An arginine near the C-terminus of this Biomphalaria galectin lies in a strand it shares with a lysine, a glutamate and leucines. The starting design, a 66-residue minibinder, paired its third strand with that one, backbone to backbone, and rested its first helix nearby.

Target: MTLCVKIAGQGCLQKDAKCEQLAEFEIPAALEVGQKVSYIGTPERDAEEFCVYLVNKQGDVALSVQVDFQKNIVTLDYKRSDASARSHQLTFDDTSLPFSRGIPFKLGIEVLKDEYKLSVTGQHLAYLNHRVKPTTVTTMKVKGDVKTKELRLG

Starting binder: GPPPEFIVVEFRFSDNPDNVIYIKERLKPGTMAYVGRRAKEVVRENGRPKTTIFRFMTTAEFEALQ

All structures and binding effects here came from a model, so please don't read them as experimental findings. Every replacement was made in the binder, on the best design so far, which I'll call the baseline.

## Variant 1: Arg37

Arg37→Tyr changed a first-helix residue with no lasting target contact. Under this variant, predicted interaction with the target was strongly disfavoured. No reliable bound arrangement emerged, and the contacts did not explain why.

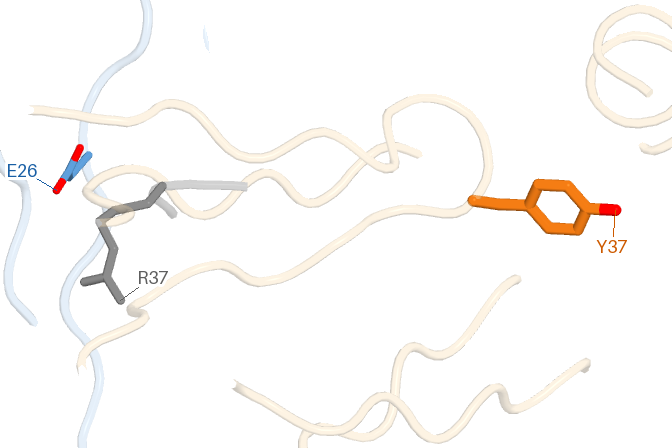
Arg37→Tyr overlaid on the baseline pose near target Glu26, with the old side chain gray, the new one orange and target residues blue. These views use one predicted model apiece and draw its polar contacts as dashes; only those that persist from model to model count as bonds in the text.

## Variant 2: Thr51 and Phe54

Thr51→Val + Phe54→Leu altered the third strand. Thr51 had touched target Arg152 and Gly154, while Phe54 lay against target Leu151 and Leu153, hydrogen-bonding to Leu151 through the backbone. Placed in the baseline, the pair shifted predicted binding very unfavourably, leaving the binder's position uncertain. The smaller leucine may have covered that hydrophobic patch poorly, though neither replacement was tested alone.

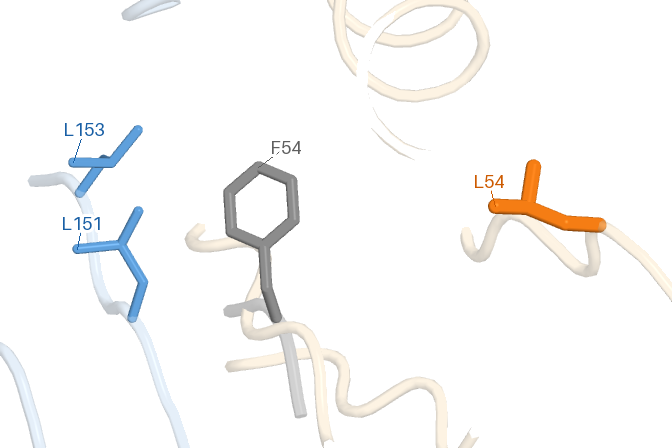
Phe54→Leu overlaid on the baseline pose, with target Leu151 and Leu153.

## Variant 3: Arg55

Consider Arg55→Tyr, at a third-strand residue that had leaned on target Glu150 and formed a salt bridge with it. It greatly worsened modelled binding, and no trustworthy complex resulted. A neutral ring cannot reproduce that charge pair, which probably mattered.

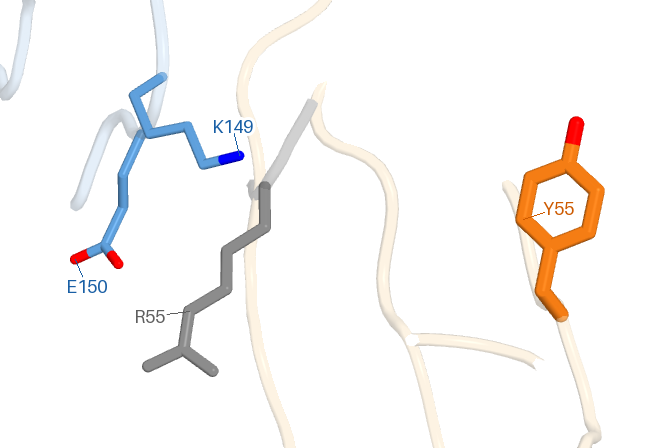
Arg55→Tyr superimposed on the baseline, beside target Lys149 and Glu150.

## Variant 4: Ala33

Ala33→Tyr enlarged a first-helix residue that had no consistent contact with the target. In the prediction, it heavily disfavoured complex formation. The binder could not be placed with confidence. Perhaps the ring crowded its surroundings, but no contact showed that.

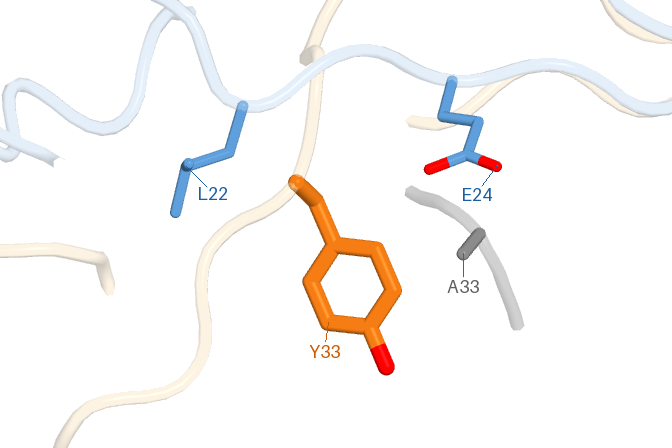
Ala33→Tyr overlaid on the baseline pose, near target Leu22 and Glu24.

## Variant 5: Thr59

Thr59→Leu put a hydrophobic side chain at a second-helix position that had not engaged the target. When it was introduced, what we saw was much looser predicted binding, without a dependable pose. Nothing at the interface accounted for this.

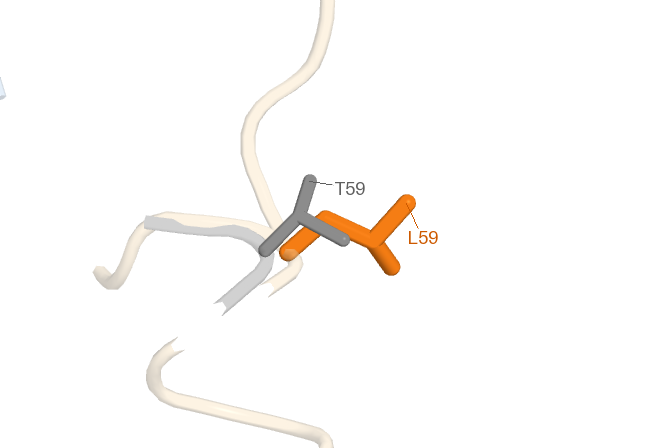
Thr59→Leu superimposed on the baseline, with no target residue close enough to draw.

## Variant 6: Val43 and Ile53

Val43→Tyr + Ile53→Ala enlarged a first-helix residue resting on target Pro28 and trimmed a strand residue lying across target Glu150 and Arg152. Applied to the baseline, the pair strongly disfavoured computed binding, and the new contacts could not be established. Crowding at the proline, lost strand packing or both could have been responsible.

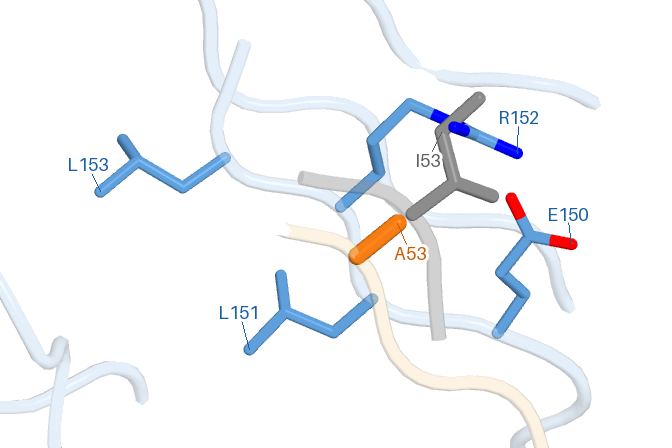
Ile53→Ala with the target stretch from Glu150 to Leu153.

## Variant 7: Lys40 and Thr51

In Lys40→Thr + Thr51→Val, the old first-helix lysine had only grazed target Glu26, and the old threonine had met target Arg152 and Gly154. Under this variant, the modelled interaction was heavily disfavoured, with no convincing pose. Sharing Val51 with variant 2 made that residue a suspect, but its partners could equally have done the damage.

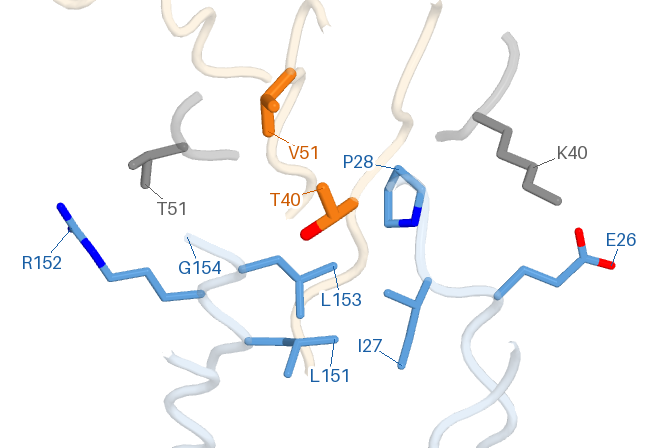
Lys40→Thr + Thr51→Val overlaid on the baseline pose, with target Glu26, Pro28, Arg152 and Gly154.

## Variant 8: Thr51

Thr51→Glu put an acid where threonine had rested against target Arg152 and Gly154. Placed in the baseline, it shifted predicted binding favourably. Glu51 kept both contacts and added a salt bridge to Arg152, so the gain plausibly came from a side chain able both to lie along the arginine and to meet its charge. This variant became the baseline.

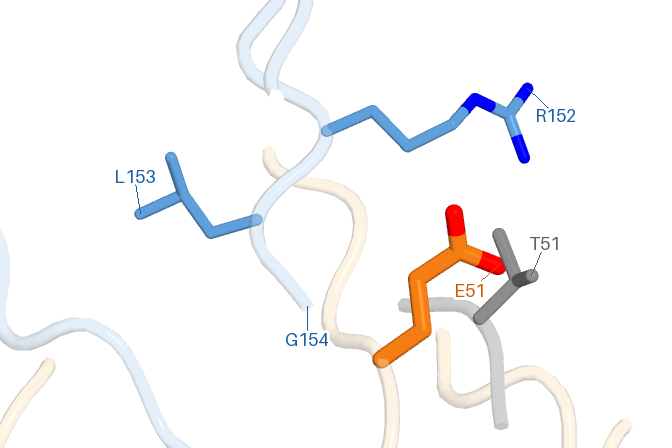
Thr51→Glu beside target Arg152, Leu153 and Gly154.

## Variant 9: Arg44

Consider Arg44→His, at a first-helix position without a persistent target contact. It sharply worsened predicted binding and left the docking uncertain. No lost contact explained the result.

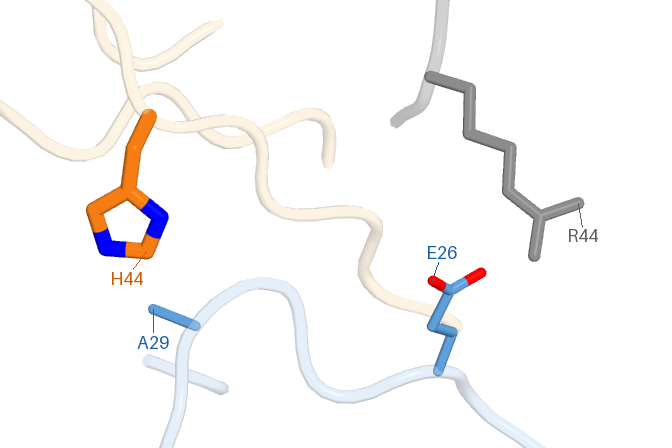
Arg44→His superimposed on the baseline, near target Glu26 and Ala29.

## Variant 10: Glu61

Glu61→Leu replaced the second-helix acid that had formed a salt bridge with target Lys149. According to the model, it strongly disfavoured complex formation, and no reliable pose remained. The likely reason was that leucine offered the lysine no countercharge.

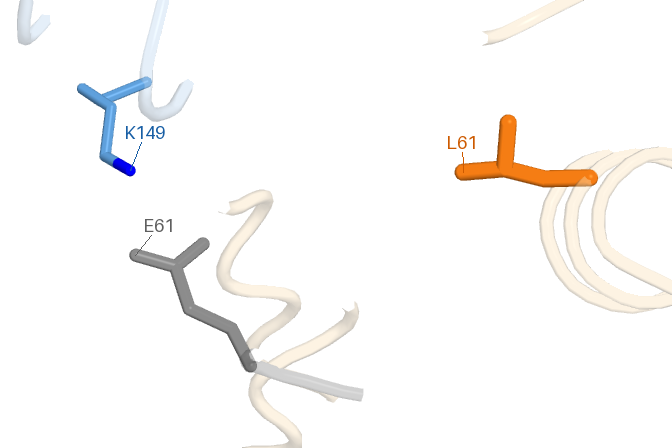
Glu61→Leu overlaid on the baseline pose, with target Lys149.

## Variant 11: Arg48

Arg48→His changed a binder loop residue that had no regular target partner. On introducing it, we saw looser predicted binding. His48 just brushed target Glu26 and Pro28. Elsewhere, binder Phe56 gained contact with target Leu151, and binder Glu51 lost target Gly154. These small rearrangements offered no clear cause.

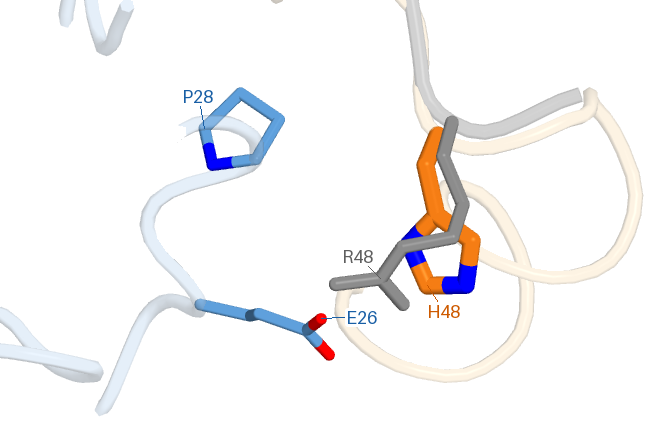
Arg48→His near target Glu26 and Pro28.

## Variant 12: Arg44

Arg44→Met put a long, neutral side chain at the helix position where arginine had made no stable target contact. Applied to the baseline, it greatly disfavoured computed binding, leaving no credible complex. Methionine and histidine both give up a full positive charge, so that charge may have mattered indirectly, perhaps within the binder's fold.

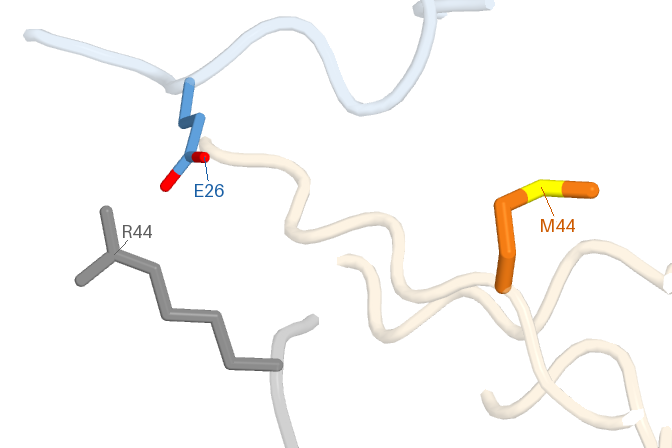
Arg44→Met superimposed on the baseline, near target Glu26.

## Variant 13: Ile53 and Arg55

Ile53→Thr + Arg55→Thr changed neighbours on one face of the third strand. Ile53 had touched target Glu150 and Arg152, while Arg55 paired with Glu150 but sat near the like charge of Arg152. Under this variant, predicted interaction was strongly disfavoured, and the pose was unresolved. Although threonine suits strands, losing the salt bridge or the hydrophobic bulk presumably outweighed any relief from repulsion.

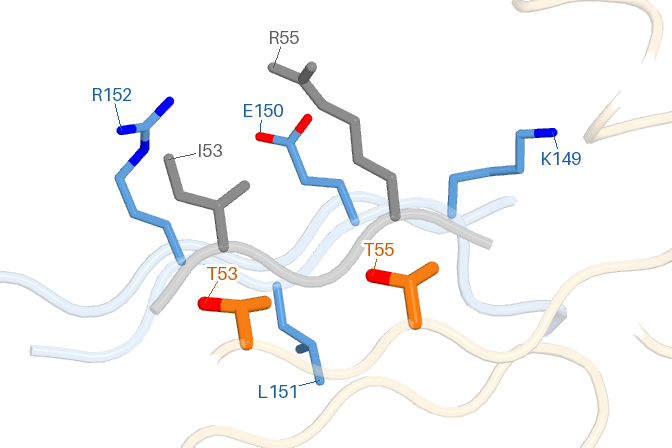
Ile53→Thr + Arg55→Thr overlaid on the baseline pose, with target Lys149 through Arg152.

## Variant 14: Phe6 and Thr52

Phe6→Tyr + Thr52→Ile combined a first-strand position lacking sustained target contact with a third-strand position that had only a backbone hydrogen bond to target Leu153. Placed in the baseline, the pair shifted predicted binding very favourably.

Ile52 kept the hydrogen bond and now nestled against target Pro28 and Leu153, while Tyr6 still had no steady partner. The binder also moved: its Arg48 reached target Ala29 and hydrogen-bonded to the backbone of target Ala30, its Glu51 left target Gly154, and its Arg12 approached the like-charged target Arg152. Filling the hydrophobic space between proline and leucine seemed the likeliest explanation, but the two replacements were never separated. Both were carried forward.

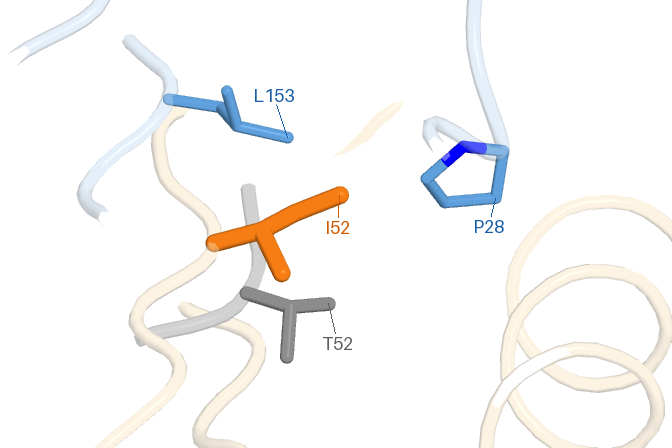
Thr52→Ile with target Pro28 and Leu153.

## Variant 15: Phe56

Consider Phe56→Met, at a third-strand residue that had contacted target Phe25 and Thr148 and hydrogen-bonded through its backbone to target Lys149. It left predicted binding about the same. Met56 preserved those interactions and also lay against Lys149, while binder Arg55 lost its packing against target Glu150. A flexible hydrophobic chain could apparently stand in for the ring. The baseline kept Phe56.

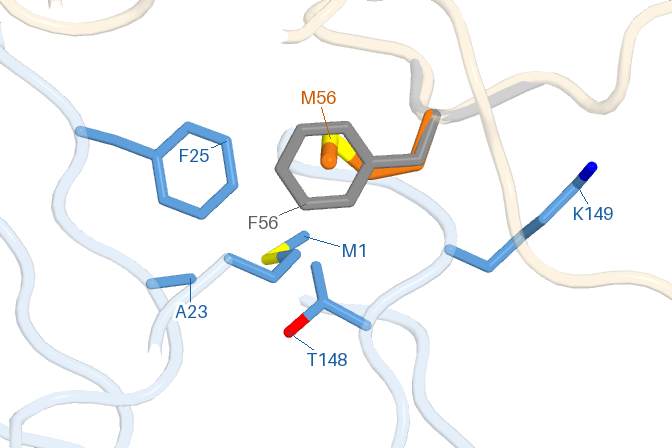
Phe56→Met among target Phe25, Thr148 and Lys149.

## Variant 16: Ile53

Ile53→Val shortened the strand residue spanning target Glu150 and Arg152. In the model, it left complex formation essentially unaffected. Val53 still reached both, probably because it is similarly branched and nonpolar. Binder Phe54 lost contact with target Leu153, and binder Arg12 was no longer close to target Arg152. The baseline kept Ile53.

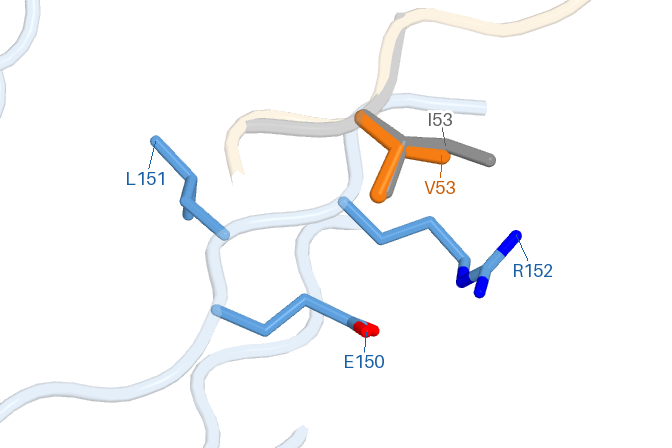
Ile53→Val beside target Glu150, Leu151 and Arg152.

## Variant 17: Glu51 and Ile52

Glu51→Asp + Ile52→Leu changed the acid that lay along target Arg152 and paired with its charge, plus the neighbour touching target Pro28 and Leu153. With both introduced, we saw far looser predicted binding.

Asp51 kept the salt bridge but lost the packing, whereas Leu52 retained its predecessor's contacts. The pose moved, separating binder Ala39 from target Pro28, breaking binder Arg48's hydrogen bond to target Ala30, and taking binder Arg12 away from Arg152. The shorter acid, the different branching or both may have spoiled the fit.

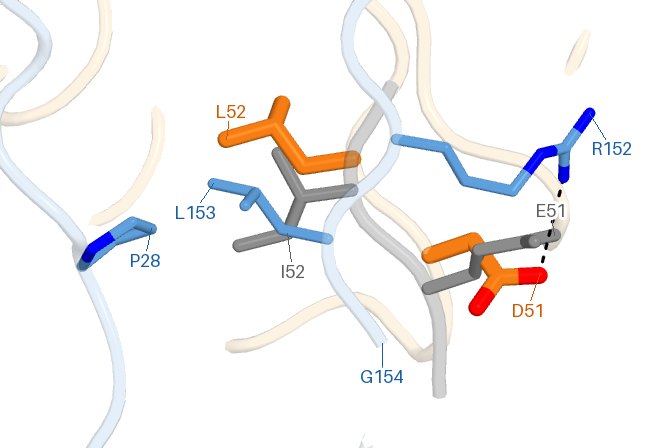
Glu51→Asp + Ile52→Leu with target Pro28, Arg152 and Leu153.

## What the target wants

The best design was variant 14, carrying Phe6→Tyr + Thr51→Glu + Thr52→Ile. It was predicted to bind far better than the start, with a confidently modelled interface.

Final binder: GPPPEYIVVEFRFSDNPDNVIYIKERLKPGTMAYVGRRAKEVVRENGRPKEIIFRFMTTAEFEALQ

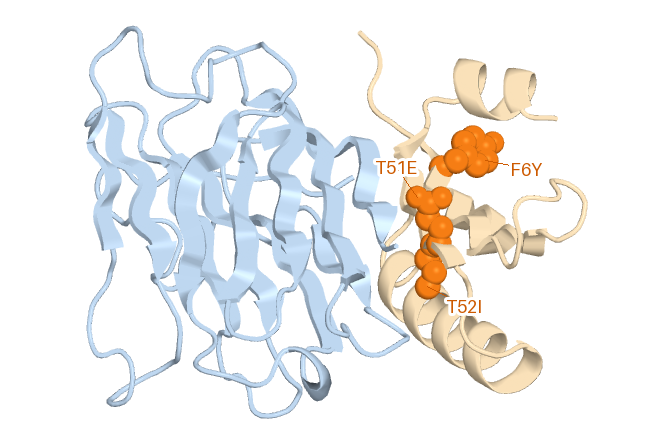
The whole final complex, with the target pale blue, the binder pale orange and side chains that differ from the start as orange spheres.

The predictions favoured a binder strand hydrogen-bonded to the backbone of target Lys149, Leu151 and Leu153. One face was hydrophobic: binder Ile52, Phe54 and Phe56 covered target Pro28, Leu153, Leu151 and Phe25, with methionine tolerated at 56. The other face matched charges, setting a long acid at binder position 51 against target Arg152 and binder Arg55 against target Glu150, with isoleucine or valine between them at 53.

Around that strand, binder Glu61 paired with target Lys149, binder Ala39, Lys40 and Val43 rested on target Pro28, and binder Arg48 hydrogen-bonded to target Ala30 and Gln35.

The predictions argued against removing the salt bridges, putting tyrosine at binder position 33 or 37, or assuming that binder Arg44 and Thr59 were free to change because they lacked contacts. Even conservative replacements at 51 and 52, made together, carried a large predicted cost.